The site on this target is awkward because grease and positive charge sit side by side. Methionines, leucines, a valine and a phenylalanine offer oily surface, while a lysine, arginines and a histidine lie among them, along with backbone groups that can still form hydrogen bonds. A binder has to cover the oily parts without leaving the charged and polar groups badly matched.

The target is a response regulator receiver domain protein (CheY-like) from Nitrobacteraceae; the binder is a nanobody. Every structure here is modelled and every effect on binding is a prediction read from those models, not a laboratory measurement.

Target sequence: MDLQRVLGMMMISKSKAIFIVDDNPSMLKGMKRLLRVHGFNVTLFDSSAALLGHADFDDAFCVILDIDLNNESGIDLHRQLAGRGVKLPVIFITGNDSDANRSAAIDSRCIAYLTKPFSARSLIESVKKARRASF
Starting nanobody: QVQLQESGGGLVQPGGSLRLSCAASGTDFDFWAMGWYRQAPGKERELVASIFFDGTTNYAESVEGRFTISRDNVKNTLYLQMNSLKPEDTAMYYCRDEYSESWGQGTQVTVSS

Folding the sequences together gives this model.
């Protein structure tokens, strides 16, 4: 891989966004605020339908999914993305750490499984790991 | 610069109550997470309670049901309501901004038998 390819990939990854899906406005606001302070572009979705209606997943280098979405699981949303051929690295967030949720997240080969409350450091490191995986 | 100032400590009888306050400046205290910690003489500092930016709370097992963490975003102030106090709760209490990792100076709580 030559230097021009590496620089091109870095510029593309630097301009791509983190997609966040959470039906809790406080979670969306707080995570966007943290990630923007750390230099990341962020696009927010307040439902699975809002994400699934998005036209261009090439705009993102990873997606953060709340497992606890109203009447739907973030695990199921991930499966729907995979069924569409979307290959985004995934970070799961949950306020409900159960054996079922943990096992399903591990089986999906997610970048991270974060239980509330989680540190700002753990989220930032997970996003950095996802960015590295998207190269 | 983040500055944290605790107040509300004092001497109280077993079974009594106190409310601790932590005034924050140089940060929005709901930015990420805030915590109350305590340190008894000869012991390590331990987490007592925390509050996440979405309102999620967490408590040490030894204080659950007796202590309540809360915040006032307008006053930029963190609170710890301490009920049913025990001699074992005697410690210096500190607030912490979990994002900046900044500590307050502490306020002493003494529960006398």
């Amino acid at each position: 891989m030559d230097l021009q390819r590496v620089l091109g990939m870095m510029m593309i990854s630097k301009s791509k966004a983190i997609f966040i899906v959470d039906d809790n406005p406080s979670m969306l606001k707080g995570m966007k605020r943290l990630l923007r302070v750390h230099g990341f572009n962020v696009t927010l979705f307040d439902s699975s339908a809002a994400l699934l209606g998005h036209a261009d997943f090439d705009d993102a280098f990873c997606v953060i999914l709340d497992i606890d979405l109203n009447n739907e699981s973030g695990i199921d949303l991930h499966r729907q993305l995979a069924g569409r051929g979307v290959k985004l690295p995934v970070i799961f967030i949950t306020g409900n750490d159960s054996d079922a949720n943990r096992s399903a997240a591990i089986d999906s080969r997610c970048i991270a499984y974060l239980t509330k409350p989680f540190s700002a450091r753990s989220l930032i490191e997970s996003v950095k790991k996802a960015r590295r995986a998207s190269f | 610069q983040v500055q944290l100032q605790e107040s509300g400590g004092g001497l109280v009888q077993p079974g009594g109550s106190l409310r601790l306050s932590c005034a924050a400046s140089g940060t929005d205290f709901d930015f990420w997470a805030m915590g109350w910690y305590r340190q008894a003489p000869g012991k390590e500092r331990e987490l007592v309670a925390s509050i996440f930016f979405d309102g999620t709370t967490n408590y040490a097992e030894s204080v659950e049901g007796r202590f309540t963490i809360s915040r006032d975003n307008v006053k930029n102030t963190l609170y710890l309501q301490m009920n049913s106090l025990k001699p074992e709760d005697t410690a210096m209490y500190y607030c912490r901004d979990e994002y900046s990792e900044s500590w307050g100076q502490g306020t002493q709580v003494t529960v006398s038998s």

Numbers simply count along each chain as shown, not by an antibody scheme. The target's site combines helix residues (S26 to H38, and A120 to I124) with the loop K116 to S119. In the starting model, the binder's first loop, CDR1, lays F31 and W32 against the target's R33, L34, F118 and A120. CDR2 sets F52 and F53 around M27 and the 116-118 loop, with D54 paired to K116. CDR3 brings Y99 to H38 and E101 to R121. Each variant below is built on the reference, meaning the best design so far, and replaces it only if predicted to be better.

What happens if two rings each gain a hydroxyl, F31->Y/F52->Y? In the reference, F31 in CDR1 lies on the target's R33 and L34, and F52 in CDR2 covers M27, K116, P117 and F118. The variant is much less likely to bind, by the model, and the reference stays. Neither tyrosine can be placed with confidence, so there are no new contacts to read. A likely reason is that the added polar groups suit these oily surroundings poorly, though the pair cannot show which change matters more.

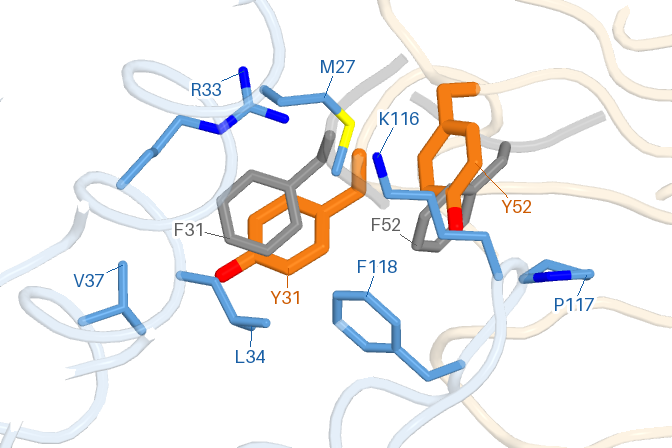
F31->Y/F52->Y near the target's M27, R33, L34 and F118, with old side chains in gray, new ones in orange and target residues in blue. The close-ups each come from a single predicted structure, whose polar contacts are dashed; only those that persist from model to model count as bonds in the text.

Does position 31 need a large side chain at all? F31->S tests this on its own, replacing the ring that rests on the target's R33 and L34 with a small polar group. The variant is inferior by the score, and the reference is kept. S31 only grazes R33, and elsewhere the binder's Y99 loses its hydrogen bond to H38. Serine is probably too short to cover the surface that the phenylalanine covered.

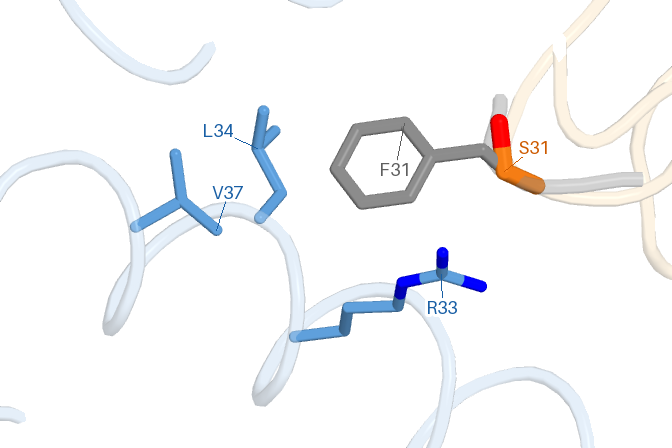
F31->S beside the target's R33, L34 and V37.

If the side chain at 31 stays oily but is no longer aromatic, is that enough? F31->L again replaces the ring over the target's R33 and L34. Computed binding goes down sharply, so the change is dropped. The model finds no reliable placement for L31. Leucine is as greasy as the site could ask for, which suggests that the flat aromatic ring itself matters here.

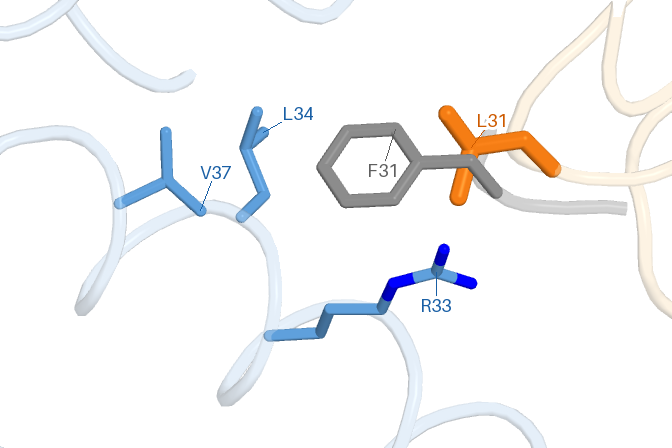
F31->L beside the target's R33, L34 and V37.

Can two quiet positions be put to work with A33->D/T56->M? In the reference, A33 in CDR1 has no lasting contact with the target, and T56 in CDR2 touches K116 only lightly. This variant is more likely to bind, by the model, and becomes the reference. D33 now meets the target's S119 and A120, its side chain hydrogen-bonding to the backbone of A120, while M56 lies over K116 and P117. The binder also shifts: W32 reaches R33 and V37 but gives up its hydrogen bond to F118's backbone, F52 gains S119, and F31 leaves R33 and L34. The new polar and oily contacts plausibly help, but the credit belongs to the pair.

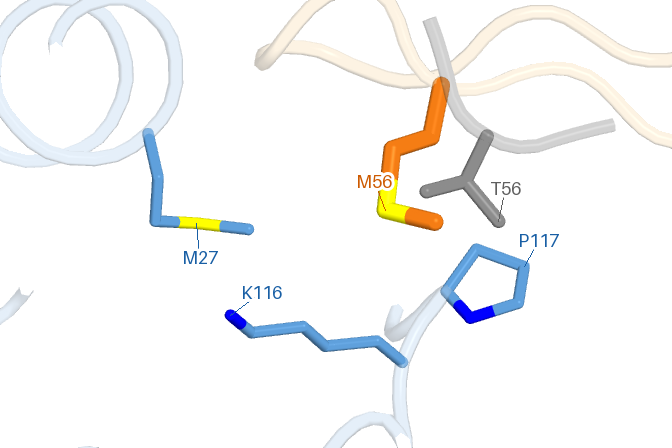
T56->M near the target's M27, K116 and P117.

What does a bulky aromatic do at the edge of CDR3? E98->Y replaces an acid that has only a faint contact with the target's R121. The variant is far inferior by the score, and the reference remains. No dependable position emerges for Y98. Part of the cause may be the loss of a negative charge near a positive arginine, but so slight an original contact does not explain so large a drop.

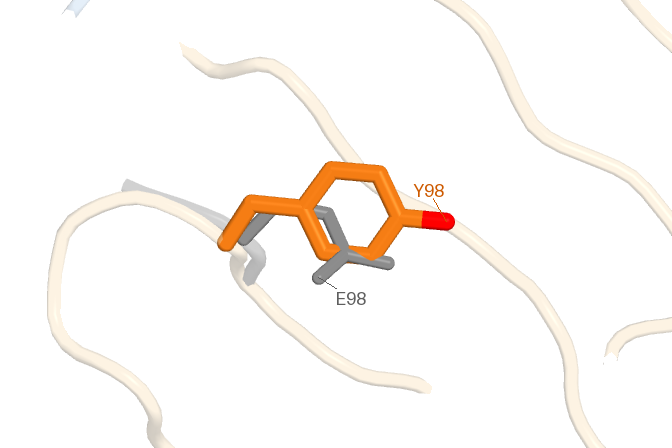
E98->Y, with the variant laid onto the reference's pose and no target residue near enough to be drawn.

Can two aromatic residues be trimmed together, as W32->F/Y99->F? The reference's W32 covers the target's R33, L34, V37 and A120. Its Y99 lies on A120 and R121, hydrogen-bonds to H38, and makes a further hydrogen bond to R121 through its own backbone. Computed binding goes down, and neither change is kept. F32 retains only L34 and V37. F99 keeps A120, R121 and the backbone bond, but without a hydroxyl it cannot keep the bond to H38, a plausible part of the loss. The pair leaves the shares unsettled.

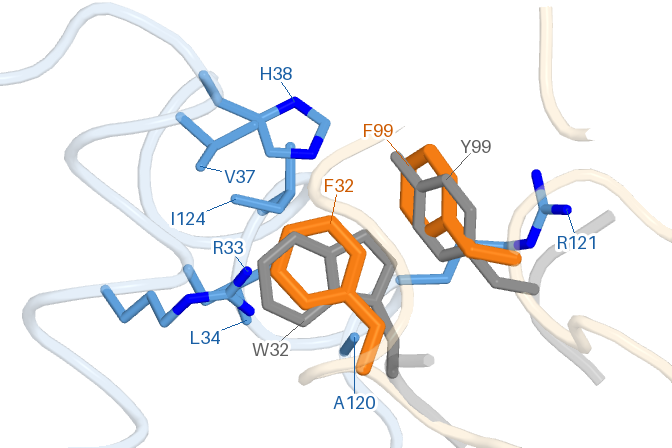
W32->F/Y99->F near the target's R33, L34, V37, H38, A120 and R121.

Would a larger ring and a neutral neighbor suit CDR2? In F52->W/D54->N, the outgoing F52 touches the target's P117, F118 and S119, and D54 touches M27. The variant is much less likely to bind, by the model, so the reference stands. Yet W52 gains contacts, reaching M27, K116, P117 and F118 and hydrogen-bonding to F118's backbone, while N54 merely brushes S26 and M27. The cost appears elsewhere: the binder shifts, W32 loses R33 and V37, and D33 loses S119. The bulkier indole may be what displaces CDR1, but the paired change prevents a firm verdict.

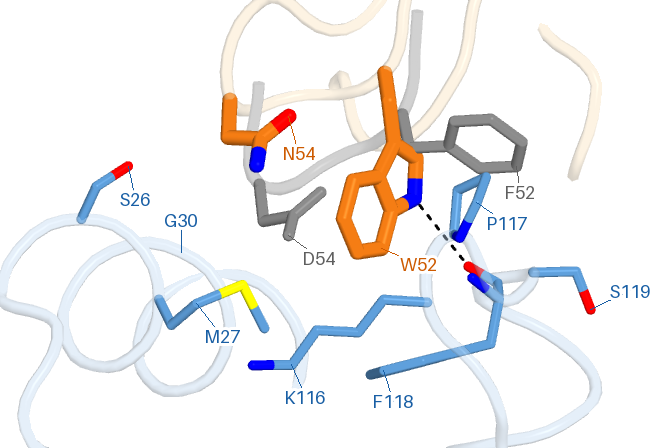
F52->W/D54->N near the target's M27, K116, P117, F118 and S119.

What if D33's side chain is removed while position 58 turns oily? D33->G/N58->I takes away the contacts with the target's S119 and A120, including the hydrogen bond to A120's backbone, and replaces an asparagine that scarcely reaches P117. By the score this is inferior by a wide margin, and the reference is unchanged. Neither new residue settles into a trustworthy position. Glycine has no side chain with which to make D33's bond, a likely contributor, although N58->I may share the blame.

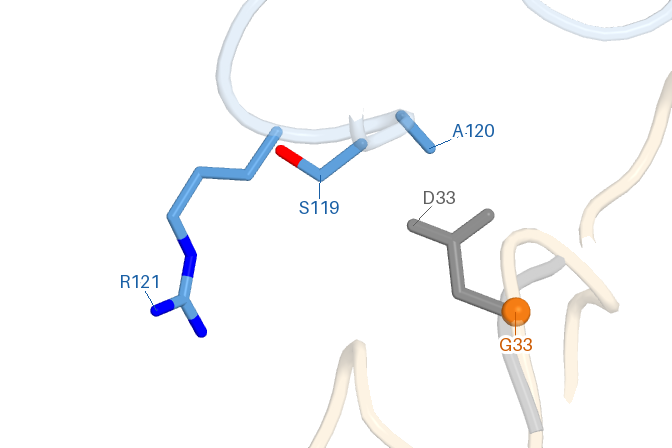
D33->G, laid onto the reference's pose, near the target's S119, A120 and R121.

Does it matter how long the acid at 101 is? S50->T/E101->D shortens the CDR3 acid that forms a salt bridge with the target's R121, and alters a CDR2 residue with no lasting contact. Computed binding goes up, and both changes are carried forward. D101 keeps the salt bridge, and T50 still makes no steady contact. The listed contacts therefore do not explain the gain, nor say which change brings it.

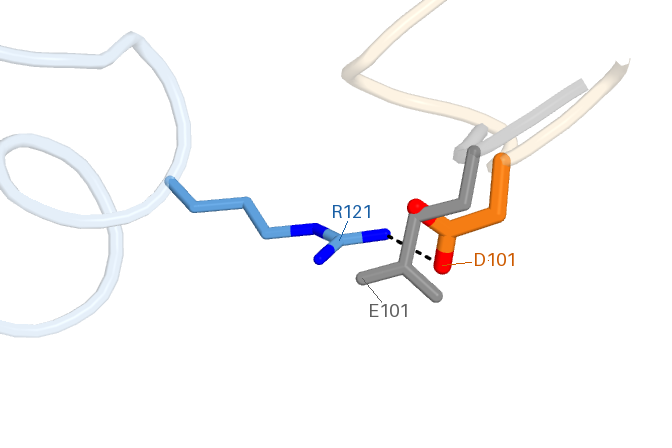
E101->D facing the target's R121.

Can CDR1 rebalance its rings through F29->Y/W32->F? F29 has no steady contact with the target, whereas the reference's W32 covers R33, L34, V37, H38 and A120. The variant is superior by the score and becomes the reference. F32 gives up H38 and A120 but holds the other three. F31's backbone gains a hydrogen bond to R33, and F53 gains M27. Against that, M56 loses K116, and the binder's R71 now sits near the like-charged R33. The smaller ring may let the loop sit better while staying oily, but F29->Y could also contribute.

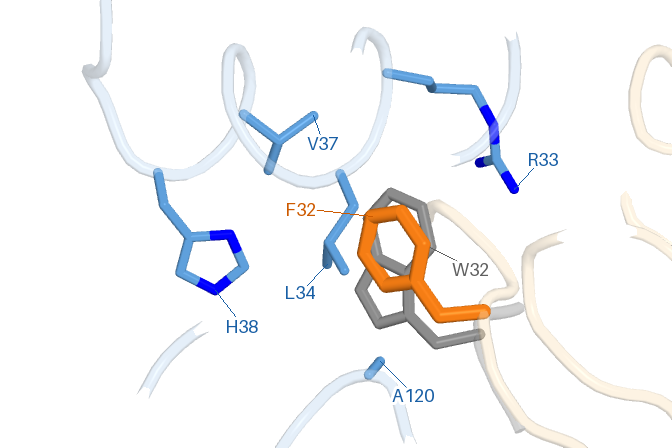
W32->F near the target's R33, L34, V37, H38 and A120.

Could a negative charge at 31 exploit the target's nearby arginine? F31->D/D101->E replaces a phenylalanine whose backbone hydrogen-bonds to R33, and lengthens the acid bridged to R121. The model puts this variant far lower in likelihood of binding, and the reference holds. Neither acid can be located reliably. Aspartate lacks the oily ring that this position has carried, which may outweigh any attraction to R33. Glutamate at 101 made the same salt bridge in earlier references, so it is the weaker suspect, though not cleared.

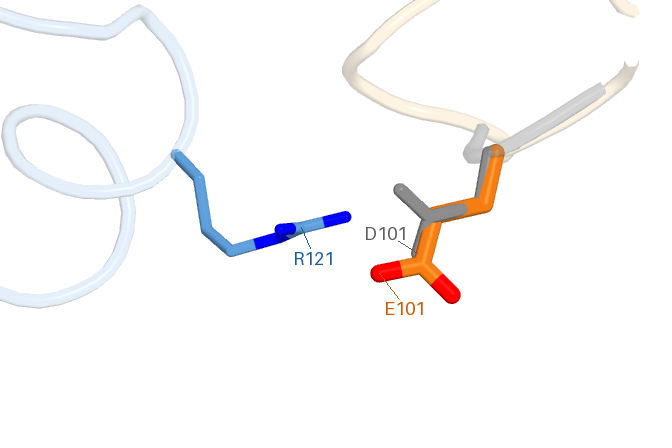
D101->E, laid onto the reference's pose, facing the target's R121.

Can a large aromatic take over from the acid at 33? D33->Y, made alone, displaces the side chain that meets the target's S119 and A120 and hydrogen-bonds to A120's backbone. Computed binding goes down by a large amount, and D33 is retained. Y33 has no dependable placement. Tyrosine can hydrogen-bond too, so its size is the likelier problem.

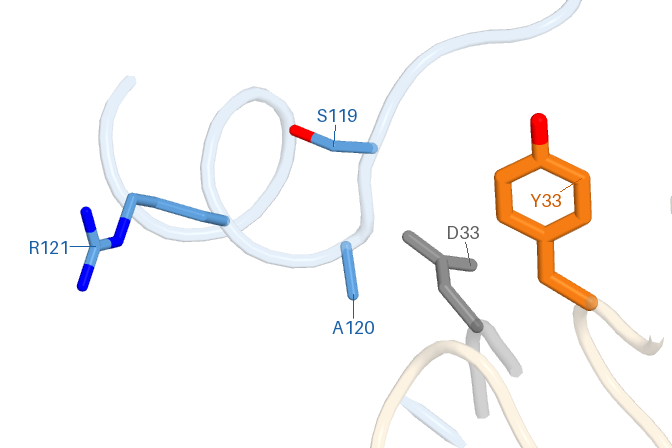
D33->Y near the target's S119, A120 and R121.

What if 33 and 101 both return to their starting residues, D33->A/D101->E? This removes D33's contacts with the target's S119 and A120 and lengthens the acid bridged to R121. The variant is greatly inferior by the score, so the reference persists. The model cannot place either residue with confidence. Alanine cannot make D33's side-chain hydrogen bond, which may matter more now than it did in the starting design, where this same pair was tolerated.

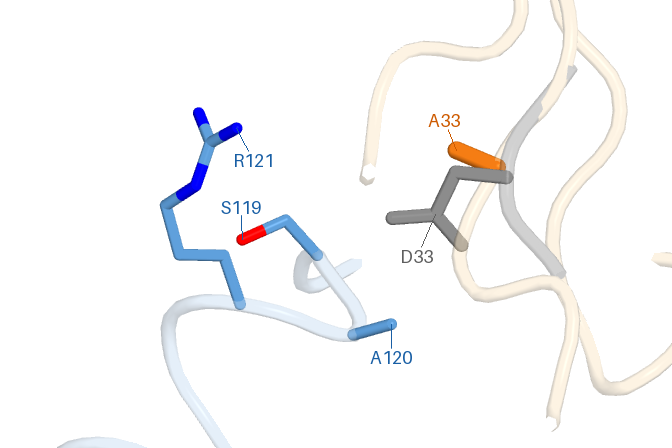
D33->A, laid onto the reference's pose, near the target's S119, A120 and R121.

Is the charge at 54 still useful? D54->T replaces an acid that touches the target's M27 but, in this reference, no longer pairs with K116. The variant is more likely to bind, by the model, and takes over as the reference. T54 still touches M27, M56 regains K116, and F53 lets go of M27. With no salt bridge left to lose, a small neutral side chain probably suits the methionine better.

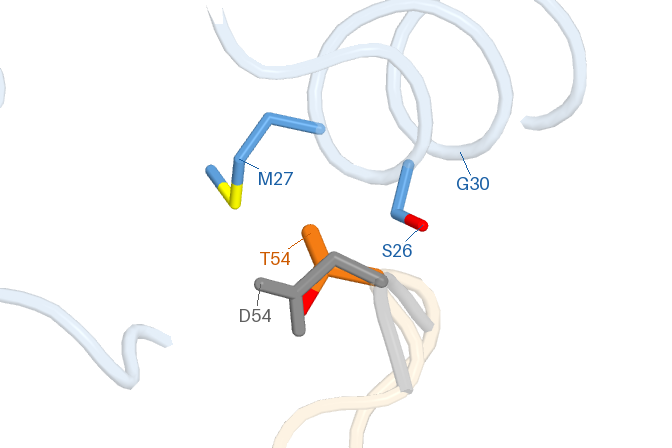
D54->T near the target's S26, M27 and G30.

How much does the salt bridge at 101 contribute? D101->G deletes the side chain paired with the target's R121. Computed binding hardly moves, so the reference stays as it is. G101 makes no steady contact. The bridge is perhaps worth little overall because both charges must give up water to form it.

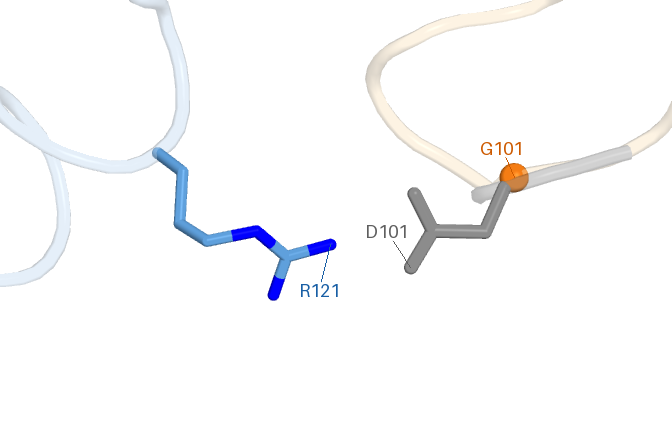
D101->G facing the target's R121.

The best design overall is therefore the one that gained D54->T. It carries F29->Y, W32->F, A33->D, S50->T, D54->T, T56->M and E101->D, and is predicted to be far better than the start: QVQLQESGGGLVQPGGSLRLSCAASGTDYDFFDMGWYRQAPGKERELVATIFFTGMTNYAESVEGRFTISRDNVKNTLYLQMNSLKPEDTAMYYCRDEYSDSWGQGTQVTVSS

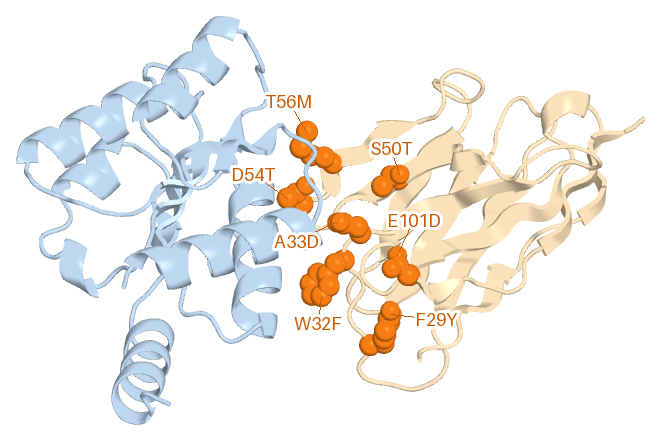
The whole complex, with the target in pale blue, the binder in pale orange and the side chains that differ from the start as orange spheres.

What, then, does this target want from a binder? The predictions favor an oily, aromatic core. Phenylalanine at 31 outdoes every replacement tried, though tyrosine and aspartate were tested only in pairs. At 52, phenylalanine is also favored over tyrosine and tryptophan, again judged from pairs. F53, never varied, spans the target's G30, M31, L34, F118, S119, A120 and L123 in the final model. At 32, a phenyl ring is enough for R33, L34 and V37, at least alongside Y29.

Around that core, polar groups need precise partners. Position 33 favors aspartate, which reaches A120's backbone; tyrosine fails there alone, and glycine and alanine fail in pairs. Y99 is best left intact for H38 and R121, though its trimming was never isolated. Position 54 favors a small neutral threonine beside M27, and methionine at 56 suits K116 and P117. An acid at 101 can pair with R121 but seems dispensable, while E98 is better not exchanged for tyrosine. The patterns to avoid are extra bulk at 33, a shrunken or non-aromatic side chain at 31, and trust in contact lists alone: tryptophan at 52 gained contacts in a variant predicted to be much worse.